The target surface covered by this binder has two characters: a helical stretch rich in aromatic and other nonpolar side chains, and a loop further along the chain that carries acidic ones. The target is Cmr5, the CRISPR type III-B/RAMP module-associated protein, from Cyanophyceae; the sequence shown may be a single domain of it. Cmr5 is a small subunit of an RNA-guided complex that defends microbes against foreign genetic material. The binder is a nanobody, a single antibody domain that reaches its target mainly through three loops, CDR1, CDR2 and CDR3. All structures and binding effects described here were computed, not measured, and however plausible they look, they remain predictions.

Target sequence: MLKLDTRYFSQFAYTGLEEVKKTVDEENYKKATSIVQGLPSYISTWGLHRLCGDGIKYAQTKSENTKYKGQVYQEFLKTLQSLSKVDFNDQCPQTLIKMDLTIYTGLNRLAIELAREWSFWAPAILGEAEET

Starting nanobody sequence: QVQLQESGGGLVQPGGSLRLSCAASGSIFGVNLVGWYRQAPGKQREPVAISKSPDITFYAEPVKGRFTISRDNAQNKVYLQMNSLKPEDTAVYYCWLMFRGTTRGSWGQGTQVTVSS

A model of the two together, with the target as the first chain:
Amino acid sequence: MLKLDTRYFSQFAYTGLEEVKKTVDEENYKKATSIVQGLPSYISTWGLHRLCGDGIKYAQTKSENTKYKGQVYQEFLKTLQSLSKVDFNDQCPQTLIKMDLTIYTGLNRLAIELAREWSFWAPAILGEAEET
Amino acid sequence: QVQLQESGGGLVQPGGSLRLSCAASGSIFGVNLVGWYRQAPGKQREPVAISKSPDITFYAEPVKGRFTISRDNAQNKVYLQMNSLKPEDTAVYYCWLMFRGTTRGSWGQGTQVTVSS
């Protein structure tokens, strides 16, 4: 059973960001921090189904300059699956689109809180974001 | 702007211990994250220990069980207790603090730790 305990969020954020660090090339760590710090706003504006779609789009790109964005999005969704225990396919946006509305709404709220925790830890784990 | 100064580094034999201190020039009450990082010659700076609170603290795998981060808000200091030191722990150690509501932290000047027989 999932507990509303901020220590659980911190553990999942740390673990998930360590996976990002293993997956993303080191040259893109600070850019990945920027992407992570944008996640709370992204999810609150567009929702998880859009994040899932963009994750697939970027992960399938042949451009190495943008592939890391998909890697971040997909690792976030995997972390969300582990934290929430909600059954959805991070490689298929339709599983989020067709999800029961009450479950989907709750999952989006949980995802925003997870994204805030990822944003909090990302500078320590991936390095401070690049100035724009 | 808080200024940070590390101390307690030096030369130590393998198996030995050192305690690093990081003194802040002002209050660390609003600090969200504290951390210790290290940079060995020819390598990038890497996290060693990062902490939100005593209950929410993470260590790099090579130092788990050997190093302990702590902080004293009343004295505006952060500590790193390093036990069972190994030659691969040789590096310049930096403290790092990140205040609530900021996107960049404050770095110390660094203190050299050398573990050699």

Residues in both chains are numbered sequentially from the first one shown, not by an antibody numbering scheme. In the starting model, the nonpolar part of the target centred on Phe120, Trp121, Pro123 and Ala124. Binder residues Leu33 in CDR1, Ile50, Ile56 and Phe58 in CDR2, and Met98 in CDR3 packed against parts of it, and Asn32 in CDR1 lay on Phe120. Phe58 also touched target Ser10, Gln11 and Tyr14. Around this patch were polar contacts. Binder Lys52 formed a salt bridge with target Glu117, and binder Arg104 formed one with target Glu128. Trp96 and the backbone of Gly105, both in CDR3, hydrogen-bonded to Glu128 as well. From the framework, Tyr37 hydrogen-bonded to the backbone of target Ala124, and Gln44 to target Glu26. This nanobody was the first reference. Each candidate below was made from the reference of the moment, and replaced it only if predicted to bind better.

The first candidate carried the change Ile56Gln in CDR2, which was predicted to impair binding strongly, so the reference stayed as it was. Ile56 had packed against target Arg7 and Trp121. With glutamine there, the model no longer placed the complex with confidence, so no new contacts could be read. The likely reason is polarity: glutamine is a poorer partner than isoleucine for the face of a tryptophan.

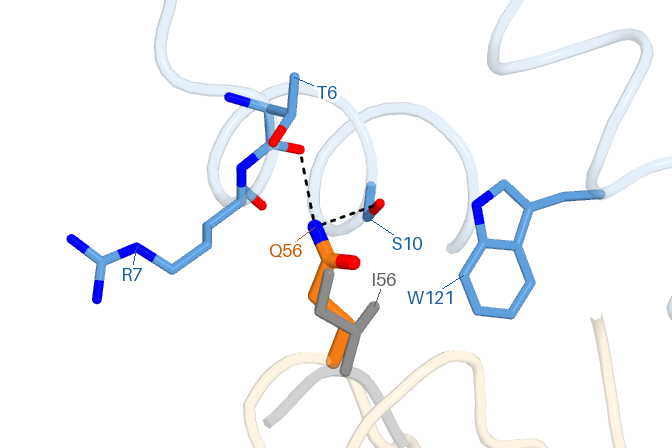
Ile56Gln in close-up, with the old side chain in gray, the new one in orange and target residues Thr6, Arg7, Ser10 and Trp121 in blue. Dashes in these pictures mark polar contacts in a single prediction; the text goes by what most predictions agree on, which may be fewer bonds.

The next candidate had Asn32Val in CDR1. It was predicted to improve binding and became the new reference. Asn32 had packed on target Phe120, and Val32 did the same. Elsewhere, the hydrogen bond from binder Gln44 to target Glu26 disappeared from the model, yet the prediction still favored the change. A plausible reason is that nonpolar valine suits an aromatic neighbor better than polar asparagine does.

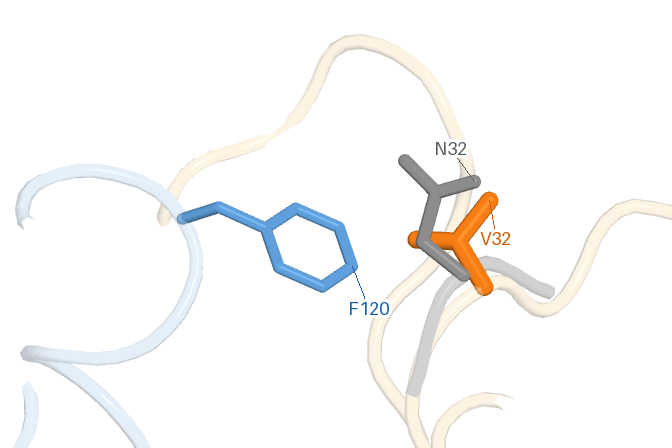
Asn32Val in close-up, with target residue Phe120.

In CDR3, Arg104Met was then tried on the Val32 reference. Binding was predicted to be strongly impaired, and the reference was kept. In that reference, Arg104 made salt bridges with both Glu128 and Glu131 of the target, and its side chain also hydrogen-bonded to the backbone of Ala129. The methionine version gave no reliable placement. Methionine is of substantial size but has no charge, so the loss of a positive charge facing two acidic residues probably explains much of the result.

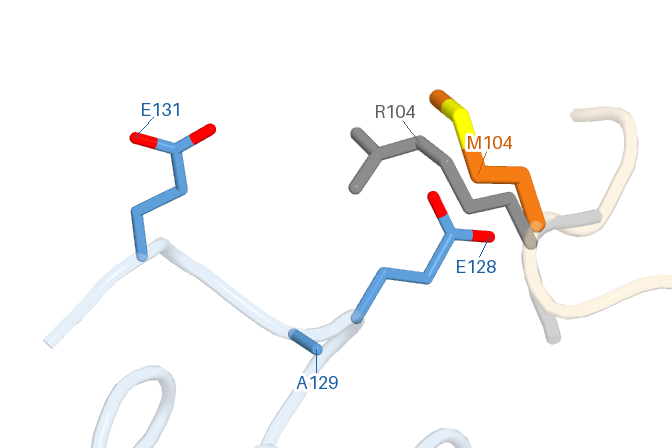
Arg104Met in close-up, with target residues Glu128, Ala129 and Glu131.

Trp96His, also in CDR3, was predicted to impair binding strongly and was not carried forward. Trp96 had packed on target Pro123 and Ala124 while hydrogen-bonding to Glu128. No trustworthy arrangement emerged for the histidine version. Histidine is aromatic and can form hydrogen bonds, but it is much smaller than tryptophan, and it may have covered too little of the nonpolar surface.

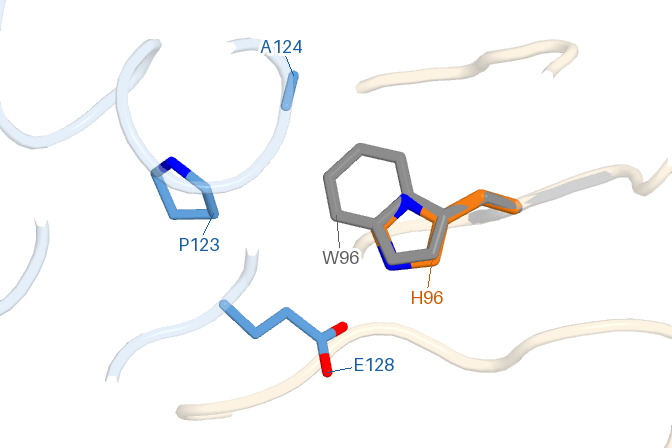
Trp96His in close-up, laid onto the earlier design's pose, with target residues Pro123, Ala124 and Glu128.

The candidate with Thr103Pro in CDR3 was predicted to impair binding, plainly though not drastically, and the reference stood. Thr103 had packed on target Gln37. Pro103 lost that contact and came only marginally close to target Glu128. The missing contact with Gln37 may account for the poorer prediction.

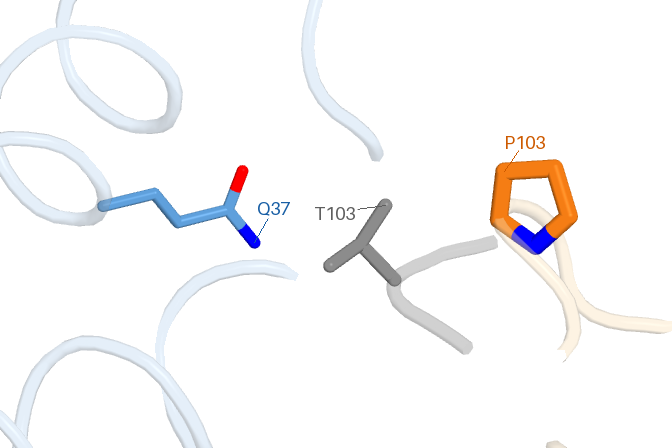
Thr103Pro in close-up, with target residue Gln37.

Gly105Arg put a long, charged side chain where CDR3 had none. It was predicted to impair binding strongly, leaving the reference unchanged. The backbone of Gly105 had hydrogen-bonded to target Glu128, and the arginine version had no dependable pose in which to look for that bond. Arginine's charge should be welcome near a glutamate, so its bulk is the likelier problem.

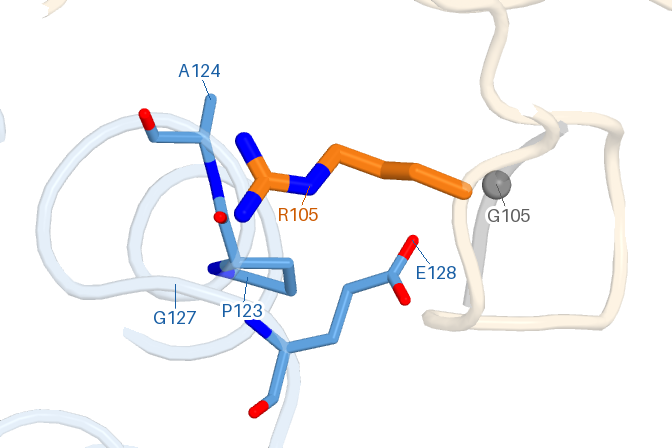
Gly105Arg in close-up, laid onto the earlier design's pose, with target residues Pro123, Ala124, Gly127 and Glu128.

Lys52Tyr, in CDR2, was predicted to impair binding strongly, and it was dropped. Lys52 had done two jobs, forming a salt bridge with target Glu117 and packing against Phe120 and Trp121. The model could not settle on a position for the tyrosine version. Tyrosine could in principle stack against aromatic residues, but it has no positive charge to pair with Glu117, which probably counted against it.

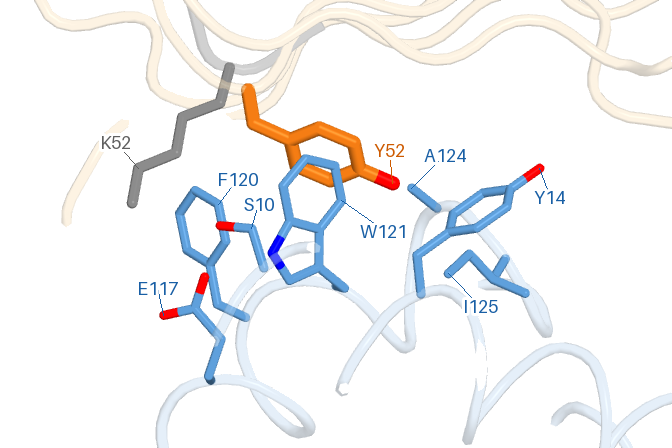
Lys52Tyr in close-up, laid onto the earlier design's pose, with target residues Ser10, Tyr14, Glu117, Phe120, Trp121, Ala124 and Ile125.

Next came Phe58Arg in CDR2. This change was predicted to impair binding strongly, and the reference held. Phe58 had packed on Gln11, Tyr14 and Trp121 of the target. With arginine in its place, confidence in the modelled complex was lost. A charged side chain is a poor replacement for a phenylalanine resting on two aromatic residues, which is the probable reason.

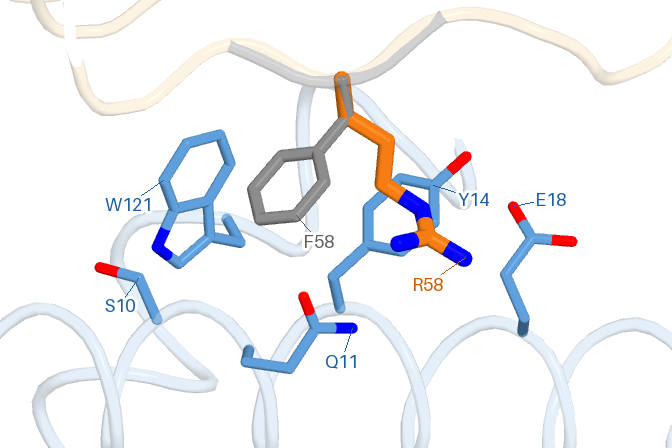
Phe58Arg in close-up, laid onto the earlier design's pose, with target residues Ser10, Gln11, Tyr14, Glu18 and Trp121.

Position 96 was then revisited with Trp96Val, which was predicted to impair binding strongly and was set aside. The tryptophan it replaced packed on target Pro123 and Ala124 and hydrogen-bonded to Glu128. Again the complex had no confident placement. Valine is nonpolar, but it is small and its side chain cannot form a hydrogen bond. Histidine had kept that ability and fared badly too, so the two results together point to tryptophan's size as a shared loss.

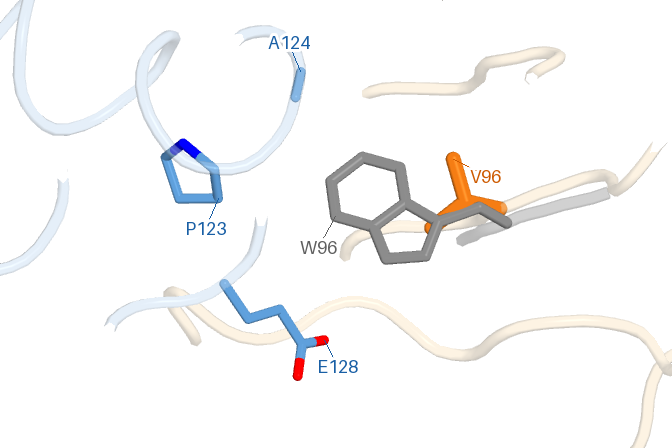
Trp96Val in close-up, with target residues Pro123, Ala124 and Glu128.

Ile50Thr, in CDR2, was predicted to impair binding strongly, and isoleucine stayed in the reference. Ile50 had packed on target Trp121 and Ala124. The threonine version left no interface that could be read with confidence. Threonine is a little smaller than isoleucine and carries a polar hydroxyl group, which probably made it a weaker partner for this nonpolar pair.

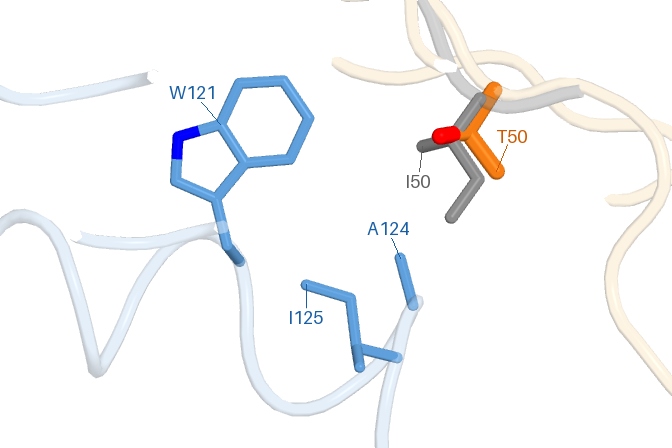
Ile50Thr in close-up, laid onto the earlier design's pose, with target residues Trp121, Ala124 and Ile125.

The same position was also tested with a large aromatic side chain, Ile50Tyr. This too was predicted to impair binding strongly, and it was not adopted. The contacts at stake were again those with Trp121 and Ala124, and again the modelled pose was unreliable. Tyrosine is considerably bulkier than isoleucine, so there may simply have been too little room for it.

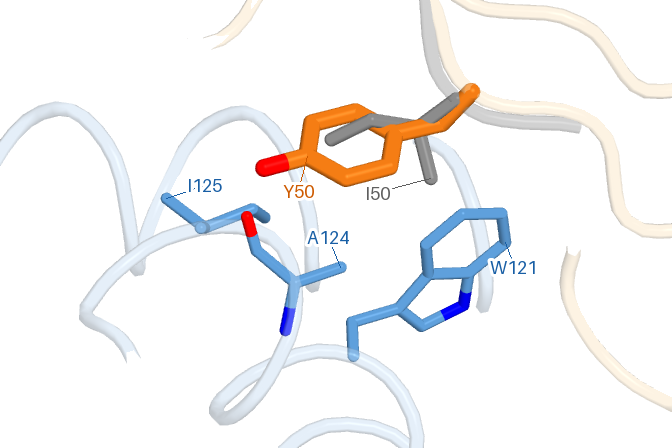
Ile50Tyr in close-up, laid onto the earlier design's pose, with target residues Trp121, Ala124 and Ile125.

A second change at position 58, Phe58Ser, was predicted to impair binding strongly, and the reference remained in place. Serine is small and polar, whereas the phenylalanine had packed on target Gln11, Tyr14 and Trp121. No confident complex was obtained. Like arginine, serine lacks an aromatic ring, and the loss of that broad nonpolar surface would fit both results.

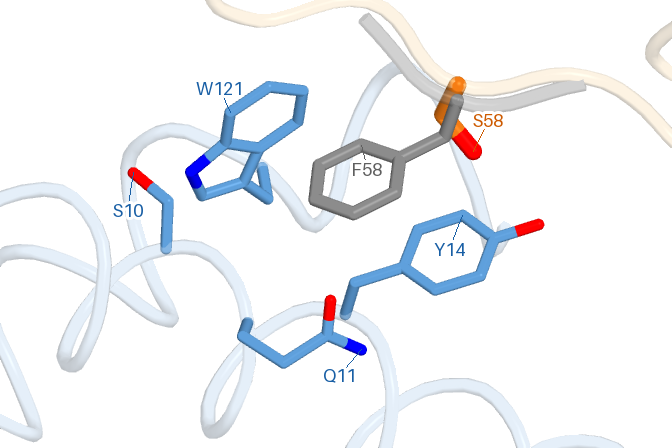
Phe58Ser in close-up, laid onto the earlier design's pose, with target residues Ser10, Gln11, Tyr14 and Trp121.

Gly105Ala made the smallest possible addition at a position already tested with arginine: a single methyl group. It was nevertheless predicted to impair binding strongly, and glycine was retained. The backbone hydrogen bond from Gly105 to target Glu128 could not be confirmed for the alanine version, whose pose was uncertain. Since both a long side chain and a tiny one did badly, this spot probably tolerates little beyond glycine.

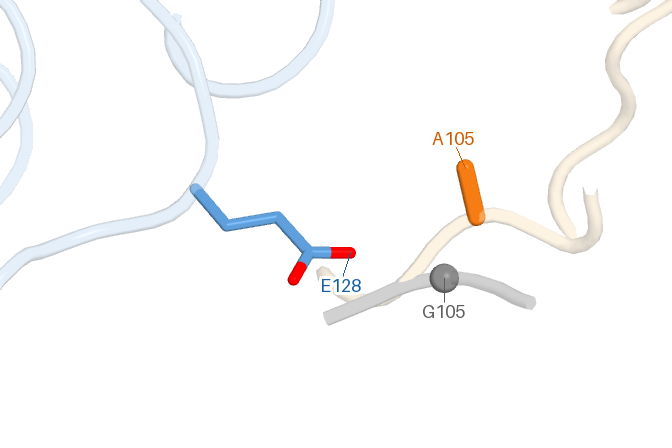
Gly105Ala in close-up, with target residue Glu128.

Met98Arg, in CDR3, was predicted to improve binding and became the new reference. Met98 had packed on target Phe120 and Pro123. Arg98 kept the contact with Phe120, lost the one with Pro123, and gained a side-chain hydrogen bond to the backbone of Phe120. Elsewhere, Ile50 now also touched target Tyr14 and Ile125, while Trp96 no longer packed on Pro123. The new hydrogen bond is the most direct explanation, though the shifts around it may have contributed.

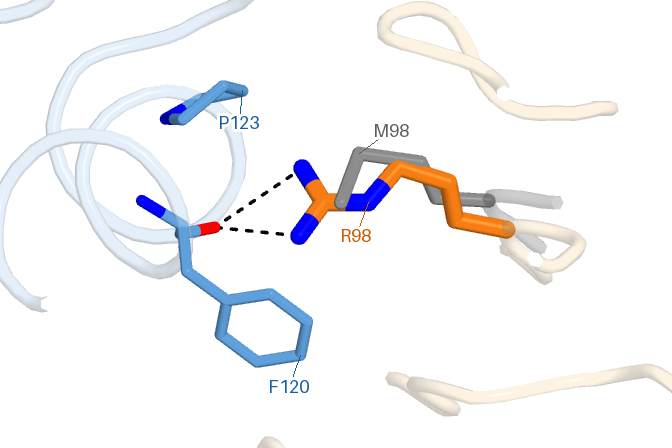
Met98Arg in close-up, with target residues Phe120 and Pro123.

On this updated reference, Tyr59Val in CDR2 was predicted to impair binding, by a plain rather than a large margin, and was not kept. Both Tyr59 and Val59 came only marginally near target Tyr14, so direct contact does not explain the result. The one recorded difference was at Ile50, which lost its contacts with Tyr14 and Ile125. Whether that caused the poorer prediction is unclear.

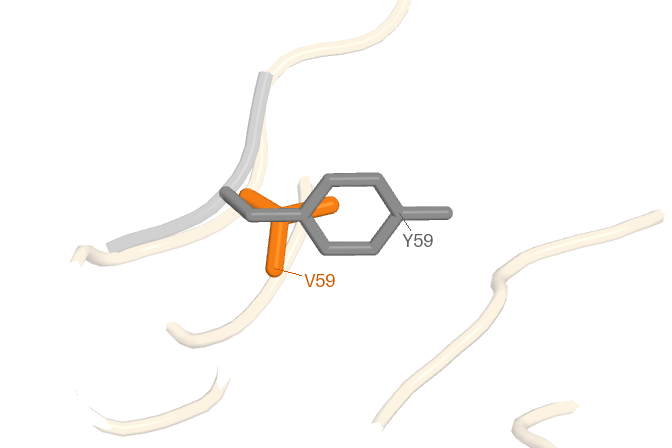
Tyr59Val in close-up; no target residue is close enough to be drawn.

Arg104Lys returned to the position where methionine had been tried. It was predicted to leave binding about the same, so the reference kept its arginine. Arg104 had packed on target Glu128, formed a salt bridge with it and hydrogen-bonded to the backbone of Ala129. In the model, Lys104 kept only the packing on Glu128. That the prediction held steady suggests that a positive charge near these acidic residues matters more than the exact set of contacts, which would also fit the poor showing of uncharged methionine.

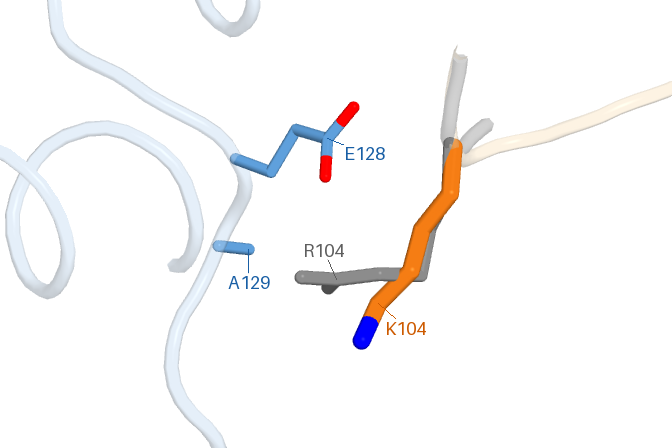
Arg104Lys in close-up, with target residues Glu128 and Ala129.

Ile50Leu, in CDR2, was predicted to improve binding and was carried forward. Ile50 had packed on target Tyr14, Trp121, Ala124 and Ile125; Leu50 packed only on Trp121 and Ala124. The contacts therefore do not explain the gain, since there were fewer of them. What can be said is that leucine is nonpolar and the same size as isoleucine, unlike the threonine and tyrosine tried earlier.

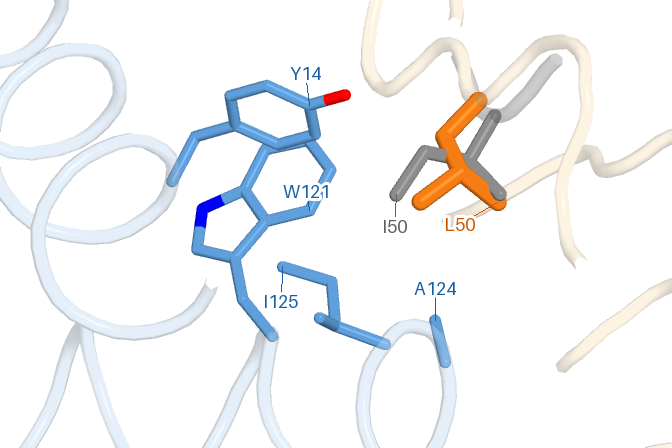
Ile50Leu in close-up, with target residues Tyr14, Trp121, Ala124 and Ile125.

The reference at this point was the best design overall. It differed from the starting nanobody by Asn32Val, Ile50Leu and Met98Arg, and was predicted to bind far better than the start, with a confidently modelled interface.

Final nanobody sequence: QVQLQESGGGLVQPGGSLRLSCAASGSIFGVVLVGWYRQAPGKQREPVALSKSPDITFYAEPVKGRFTISRDNAQNKVYLQMNSLKPEDTAVYYCWLRFRGTTRGSWGQGTQVTVSS

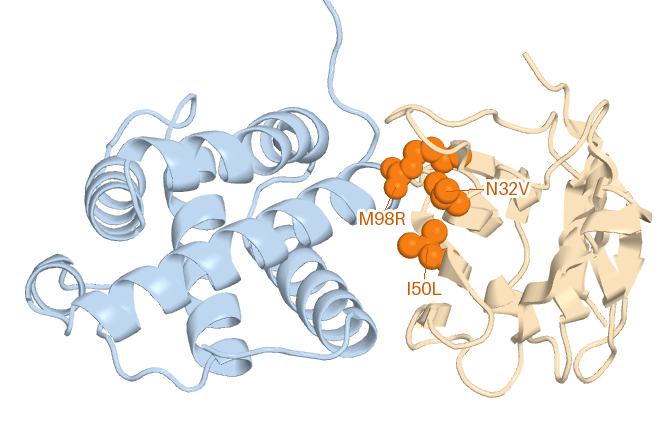
The whole final complex, with the target in pale blue, the binder in pale orange and the side chains that differ from the start as orange spheres.

Taken together, the predictions favor a binder that offers this target a nonpolar core flanked by positive charge. Over Trp121 and its neighbors, they favor an aliphatic side chain of leucine's or isoleucine's size at position 50, isoleucine over glutamine at 56, and phenylalanine at 58, where arginine and serine both did badly. At 32, valine was preferred to asparagine beside Phe120. At 96, they favor tryptophan, with its combination of size and hydrogen bonding; neither histidine nor valine was an adequate substitute.

For the acidic residues, they favor lysine at 52, facing Glu117, and a positive charge at 104, facing Glu128 and Glu131, where arginine and lysine ranked about equally. Arginine at 98 was preferred to methionine, perhaps because it can reach the backbone of Phe120 while still packing on its ring. Glycine is favored at 105, threonine over proline at 103, and tyrosine over valine at 59, although the contacts leave that last preference unexplained. Leu33, Tyr37 and Gln44 also touched the target but were never varied, so their importance is untested.

What the predictions advise against is polar or charged side chains at 56 and 58, a polar or oversized one at 50, loss of positive charge at 52 or 104, and any side chain at 105. They also caution against counting contacts: leucine at 50 made fewer than isoleucine and was still preferred.